The binder covers a patch on a lysozyme from Alcaligenaceae where two stretches of strand and loop lie close together, one of them leading into a helix. This surface offers hydrophobic side chains to pack against and exposed backbone for hydrogen bonds. The binder is a 67-residue minibinder with three helices.

Target sequence: MDARTKVAAGAAAIAVSALVGLEGYTGGPYLDSAGVLTDCYGNTKNVRRDLVRSQAQCQALLNSEALRIGNHILSLTTRPVSTQTLASYISFTYNVGDSAFRASTLLKLHNQGRYREACEQMRRWVYVTVAGIKIRLQGLVNRRDKEVALCLSGLN

Starting binder: MKTIKIKLDKEEKEILVFFIQKLDANNGGITEEDVKEMRAFLERLKDYPGSESLRDFIEHKIKIARQ

Folding the sequences together gives this model.
């Protein structure tokens, strides 16, 4: 097991702790603002209308997804990532999606060694689109503030 | 990312934005009168093409806010 695998595991644990608070637990499935079937802690994978997951099952899904995202981020980064900064990137990517992270200015800045600027890019991600309307959400602002603080805490 | 496509007039859009932002803030709790107004708005929309996911989303947010 290489050093990157150990960093991903540690970062995933930190991210899970944050995500439990940020996402909240939802027992049964529901449709999100984009019409995507969702359950658990914001899980959109393998959601079934006839399946209610226990909190323990939802926790296991969150743990697995956080680890997957952490490993994916490490495959995209060409510069060192501390455990805390990676945990922030995991929390961010869980919310905005793999494709958004992969295409982000954040990733480009990180790979240029511009780590503080990369962390600050998260503050731009405070909108949702509902019924064709782009709406700024204070909850996303607050979430990005927490994610930026975690990201910056890893820069020393 | 999927976008919910529903045709709302200007007033309806403003009401939707206000409700979504109020539910998102959730700082002082949502009153029973707020819920009544939100649900009346949802009832107005029930026959709009494409409204199901929007109505389900708002109803879910109301339920969370009332915990």
């Amino acid at each position: 097991m290489d050093a990157r695998t150990k960093v991903a595991a540690g970062a995933a644990a930190i991210a899970v702790s944050a995500l439990v608070g940020l996402e909240g637990y939802t027992g049964g499935p529901y449709l999100d603002s984009a019409g995507v079937l969702t359950d658990c802690y914001g899980n959109t994978k393998n959601v079934r209308r006839d399946l209610v997951r226990s909190q323990a099952q939802c926790q296991a899904l969150l743990n697995s997804e956080a680890l997957r995202i952490g490993n994916h981020i490490l495959s995209l980064t060409t510069r060192p990532v501390s455990t805390q900064t990676l945990a922030s990137y995991i929390s961010f990517t869980y919310n905005v999606g793999d494709s958004a992270f992969r295409a982000s200015t954040l990733l480009k800045l990180h790979n240029q060694g511009r780590y503080r600027e990369a962390c600050e890019q998260m503050r731009r991600w405070v909108y949702v689109t509902v019924a064709g309307i782009k709406i700024r959400l204070q909850g996303l602002v607050n979430r990005r503030d927490k994610e930026v603080a975690l990201c910056l805490s890893g820069l020393n | 990312m999927k976008t919910i496509k529903i045709k709302l007039d200007k007033e309806e859009k403003e009401i939707l934005v206000f409700f979504i932002q109020k539910l998102d803030a959730n700082n002082g709790g949502i009153t029973e009168e707020d819920v009544k107004e939100m649900r009346a708005f949802l009832e107005r929309l029930k026959d709009y093409p494409g409204s199901e996911s929007l109505r389900d989303f708002i109803e879910h947010k109301i339920k969370i806010a009332r915990q």

At the outset, binder helix 1 runs along the target from I133 to G139, helix 3 covers target T26 and Y30 to S33, and the N-terminal loop rests on target S33, A34 and A131. All structures and binding effects described here are computed, and none has been checked by experiment.

Problem: What does D56R, in helix 3 of the starting binder, do in the first round?

Solution: The predicted effect is neutral, so the starting design remains the running best. Arginine still lies against target L31 but gives up the aspartate's hydrogen bond to that residue's backbone. The bond therefore seems dispensable.

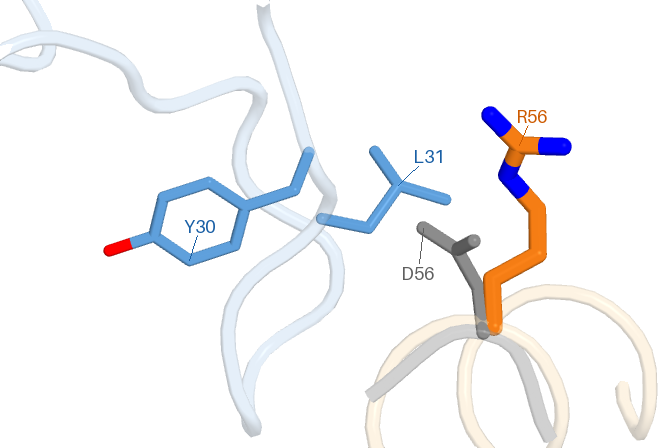
D56R beside target Y30 and L31, with the old side chain in gray, the new one in orange and target residues in blue. Dashes in these pictures mark polar contacts in a single prediction; the discussion ignores those that don't recur across predictions.

Problem: How does S53H, also in helix 3, fare?

Solution: Predicted binding is about the same, and the mutation is dropped. Serine touches target L31, while the larger histidine also reaches target G35. Meanwhile, binder I6 leaves target A131 and binder D56 stops packing against target L31, which may cancel any benefit.

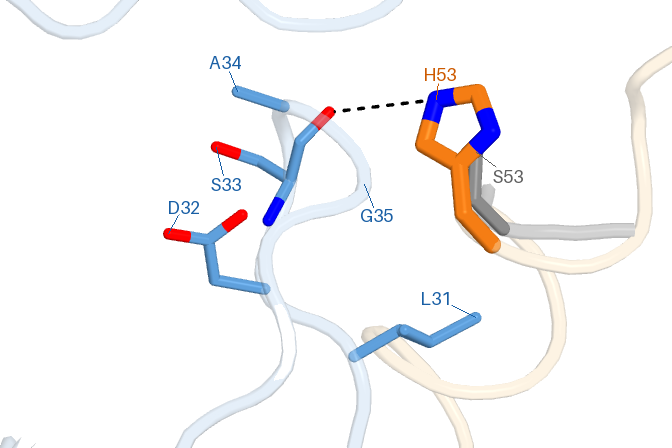
S53H with target residues L31 through G35.

Problem: What follows from combining R44V in helix 2 with F57Y and H60Y in helix 3?

Solution: The result is a large predicted loss, and the set is discarded. Beforehand, binder F57 lies on target D32 and S33, binder H60 lies on target T26 and Y30, and binder R44 has no lasting target contact. The mutant cannot be placed reliably on the target, so its contacts are unknown and no single mutation can be blamed.

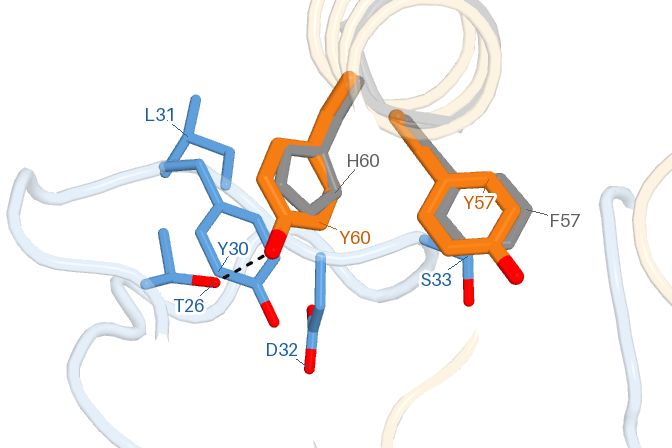
F57Y and H60Y with target T26 and Y30 through S33.

Problem: What happens when D56E lengthens the acidic side chain in helix 3?

Solution: The mutation is predicted to stabilize the complex and enters the running best. Glutamate keeps the packing against target L31 and trades the backbone hydrogen bond for a salt bridge with target R49. Binder I4 also picks up target G35. The extra methylene probably brings the negative charge within reach of R49, making a pairing that neither aspartate nor arginine forms.

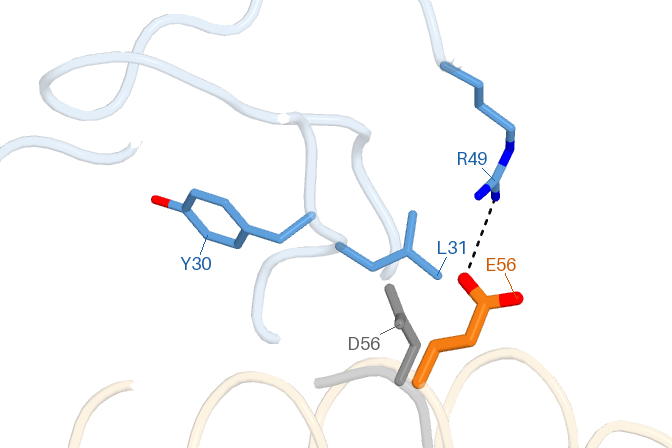
D56E with target Y30, L31 and R49.

Problem: How does the binder respond to L16F in helix 1, together with E56D and F57M in helix 3?

Solution: The predicted effect is strongly negative, and the running best stands. No dependable bound structure emerges. The mutations undo the glutamate that reaches target R49, remove a ring now lying on target D32, S33 and V130, and enlarge a leucine that only grazes target V130, A131 and I133. Their shares of the loss cannot be separated.

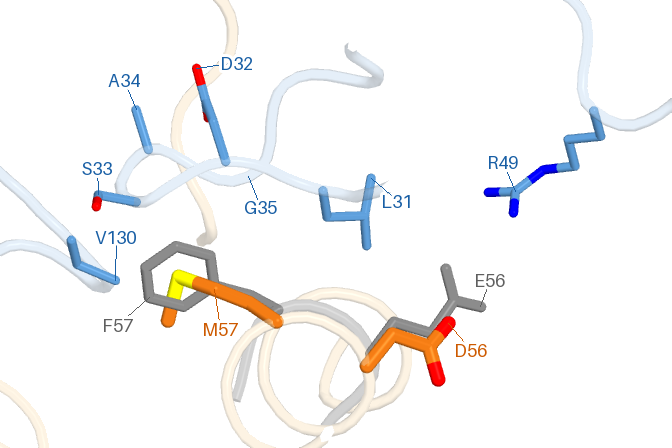
F57M and E56D with target L31 through G35, R49 and V130.

Problem: What does F57H, a smaller and more polar ring in helix 3, bring?

Solution: It brings a predicted loss and is not kept. Histidine stays against target D32 and S33 and hydrogen bonds to the target backbone from L31 to S33, while binder T3 gains target T129. However, the phenylalanine's contact with target V130 disappears. The new bonds may not repay the lost hydrophobic packing and the cost of stripping water from a polar ring.

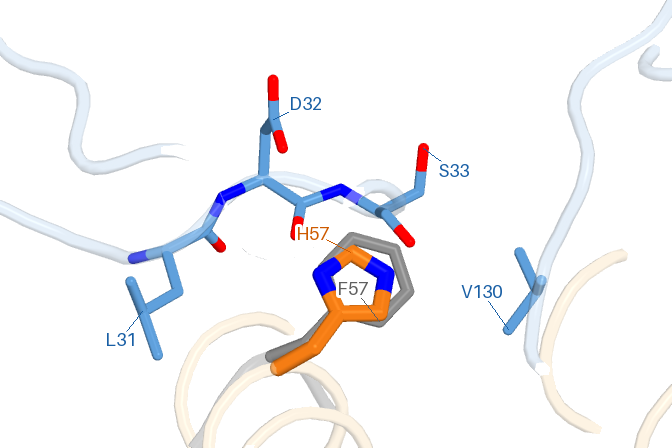
F57H with target L31, D32, S33 and V130.

Problem: And what about F57Y on its own?

Solution: This round gives a predicted gain, so Y57 joins E56 in the running best. Tyrosine covers target D32, S33 and V130 just as phenylalanine does, and binder I4 lets go of target G35. These contacts do not explain the gain. The earlier loss involving F57Y probably depends on its companion mutations or the different background.

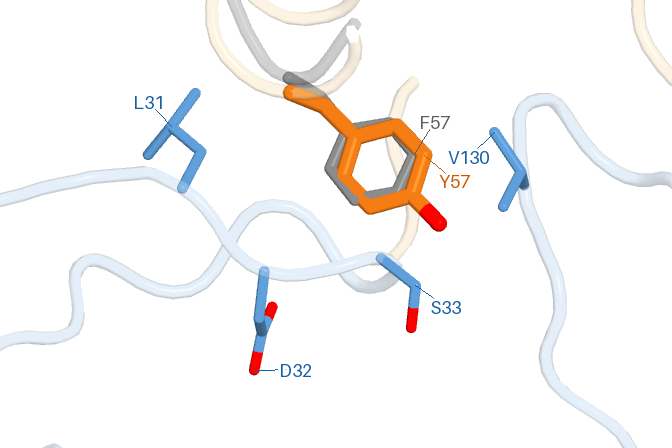
F57Y with target L31, D32, S33 and V130.

Problem: What comes of K2I in the N-terminal loop, D24E in helix 1 and E56L in helix 3?

Solution: Together they are predicted to destabilize the complex greatly, and none is retained. In the running best, K2 merely brushes target A34 and V36, whereas D24 sits against target L137 and hydrogen bonds to the backbone of target Q138 and G139. The mutant's placement is uncertain. Leucine cannot form the salt bridge with target R49, and a longer acid may fit the backbone site poorly, but neither effect is isolated.

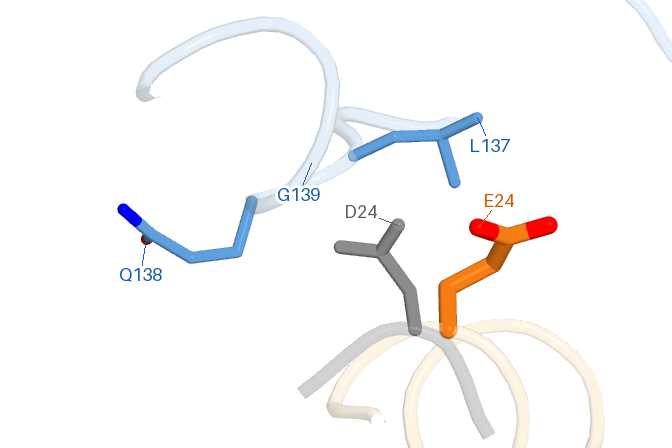
D24E with target L137, Q138 and G139.

Problem: Does F18D in helix 1 change anything?

Solution: The predicted effect is negative, so phenylalanine stays. Neither residue holds a consistent target contact, and the only interface change is that binder I4 gains target S33. The contacts leave the loss unexplained, though replacing a hydrophobic ring with a charge may unsettle the binder's own fold.

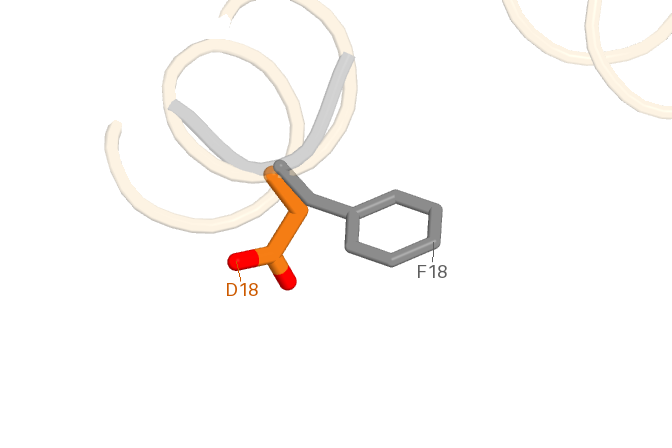
F18D, with no target residue near enough to be drawn.

Problem: What is the effect of I20T in helix 1?

Solution: A large predicted loss rules it out. Isoleucine spans target V130 and I135, but the smaller, polar threonine reaches only I135. The binder's loop contacts also shift: I4 gains target A34 and G35 and a backbone hydrogen bond with target G132, while I6 loses target A131. These additions apparently cannot replace a hydrophobic side chain bridging the two strand residues.

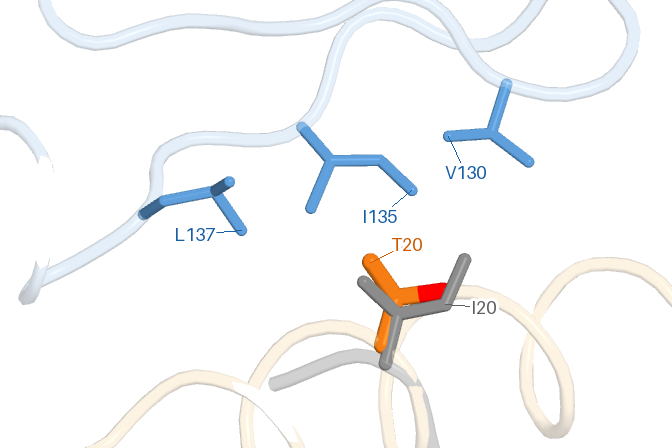
I20T with target V130, I135 and L137.

Problem: How does Q21W, at the next position in helix 1, turn out?

Solution: It is predicted to destabilize the complex severely and is set aside. Glutamine both leans on target I135 and hydrogen bonds to the backbone of target R136. With tryptophan, no clear binding arrangement is found, perhaps because the bulky ring cannot reproduce the slender amide's fit.

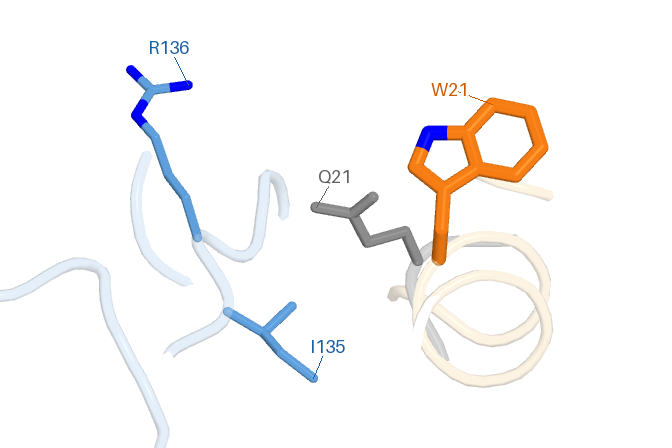
Q21W with target I135 and R136.

Problem: What does exchanging rings with H60F do in helix 3?

Solution: The exchange gives a predicted loss, leaving the running best unchanged. Histidine at this stage touches target Y30. Phenylalanine keeps that contact and adds target T26, while binder I6 loses target A131. The cause is unclear, but wider local packing evidently does not ensure better predicted binding.

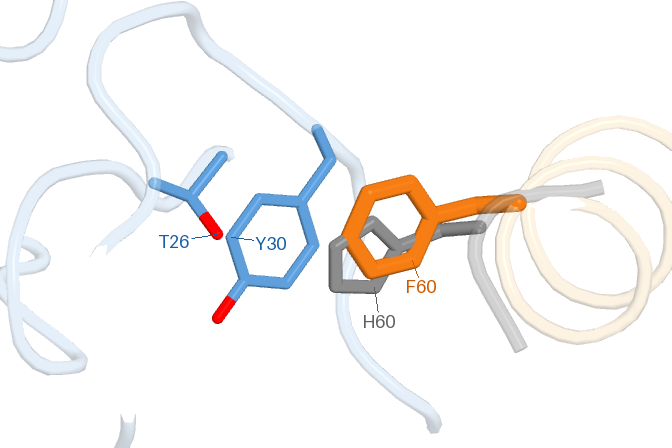
H60F with target T26 and Y30.

Problem: Where does D24P in helix 1 lead?

Solution: The predicted effect is strongly negative, and aspartate stays. The mutant has no well-defined position on the target. Proline lacks the carboxylate that bonds to the backbone of target Q138 and G139, and it can distort a helix. A short acid plausibly suits this site because backbone NH groups at the start of a target helix need hydrogen-bond acceptors.

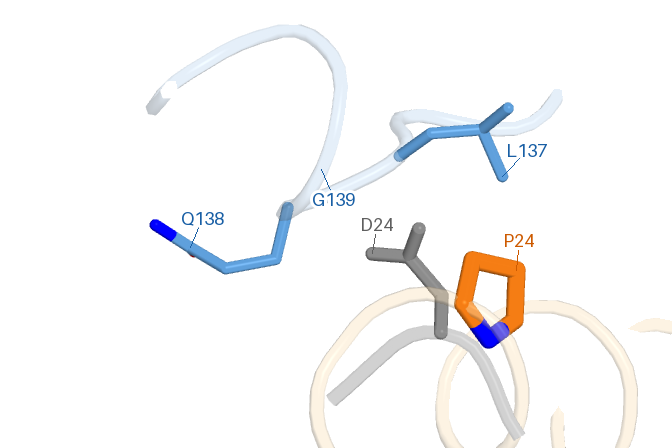
D24P with target L137, Q138 and G139.

Problem: What follows from combining E43N in helix 2 with H60S and K61Q in helix 3?

Solution: The result is a predicted gain, and all three enter the running best. Where histidine touched target Y30, binder S60 sits against target L31 and hydrogen bonds to its backbone. Binder Q61 bonds to the backbone of target L31 and D32, whereas lysine had no stable contact. Position 43 makes no lasting contact either way.

Nearby, binder Y57 trades packing on target D32 for G35 and gains a hydrogen bond to the target S33 backbone. Binder I4 takes over target A131 from I6. The added backbone bonds are a plausible source of the gain, but no mutation can be credited alone.

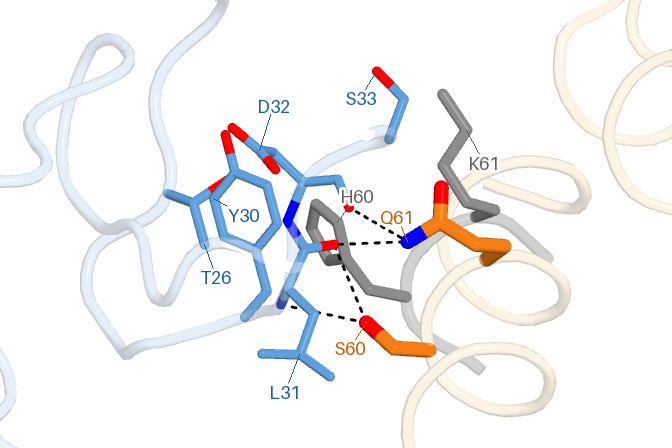
H60S and K61Q with target T26 and Y30 through S33.

Problem: How do I4E in the N-terminal loop, V17A in helix 1 and E56F in helix 3 fare together?

Solution: They produce a large predicted loss and are dropped. Binder E4 loses the isoleucine's hold on target A131, while A17 still touches target I135. Binder F56 remains against target L31 but forfeits the salt bridge with target R49, and S60 loses its backbone bond. New packing of binder L16 on target I133 and binder Y57 on target L31 seems insufficient to compensate. Any of the three mutations may contribute.

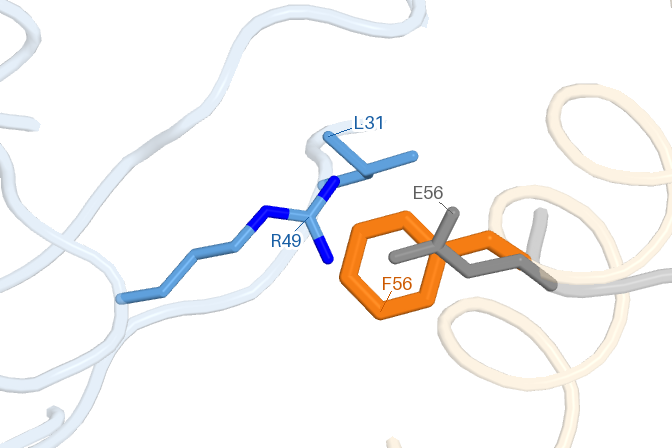
E56F with target L31 and R49.

Problem: What does N27K do in the loop after helix 1?

Solution: Predicted binding is essentially unchanged, and asparagine stays. Neither side chain engages the target consistently, which probably explains why the added charge matters little.

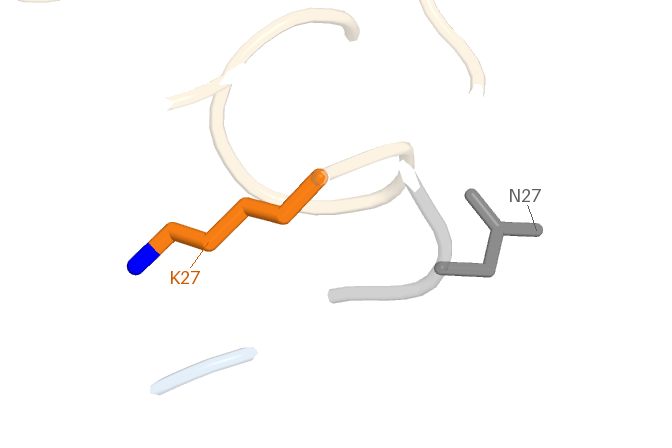
N27K, with the old binder laid onto the new pose and no target residue near enough to be drawn.

Problem: What happens with I4Y in the N-terminal loop?

Solution: The mutation is predicted to destabilize the complex greatly and is rejected. Tyrosine keeps the isoleucine's contact with target A131 and adds target V130, while binder V17 gains target I133. The contacts do not account for the loss, although the ring might crowd a spot where binder I20 and Y57 already meet target V130.

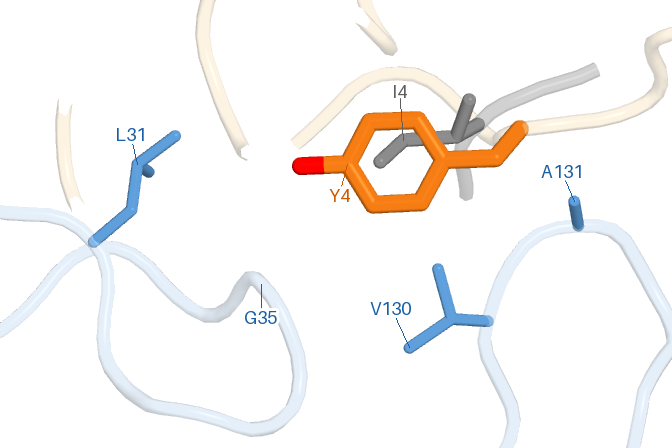
I4Y with target L31, G35, V130 and A131.

The best design overall carries E43N, D56E, F57Y, H60S and K61Q. It shows a large predicted gain over the start, and its interface is modeled with confidence.

Final binder: MKTIKIKLDKEEKEILVFFIQKLDANNGGITEEDVKEMRAFLNRLKDYPGSESLREYIESQIKIARQ

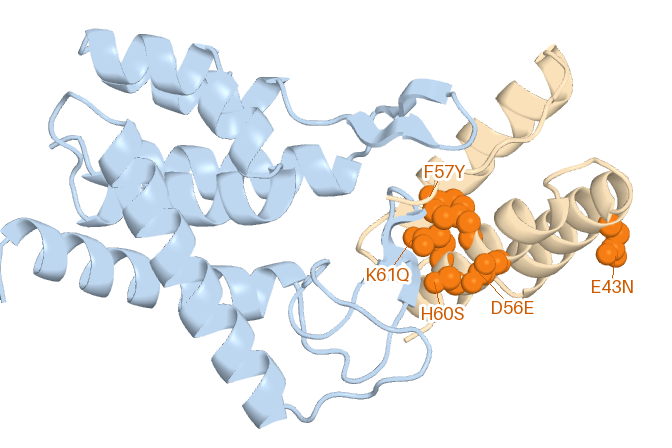
The whole final complex, with the target in pale blue, the binder in pale orange and side chains that differ from the start as orange spheres.

For this target, the predictions favor hydrophobic packing bordered by hydrogen bonds to exposed backbone. On binder helix 1, that means isoleucine at 20 across target V130 and I135, glutamine at 21 for the target R136 backbone, and aspartate at 24 for the backbone of target Q138 and G139. On helix 3, they favor glutamate at 56 to reach target R49, and tyrosine at 57 to touch target V130 while bonding to target S33. Neutral polar residues at 60 and 61, favored as part of a combined change, engage the backbone of target L31 and D32.

The predictions argue against threonine at binder position 20, bulky rings at 4 and 21, proline at 24, histidine at 57 and phenylalanine at 60. They also favor keeping binder F18 over an acid, even though it makes no lasting contact with the target.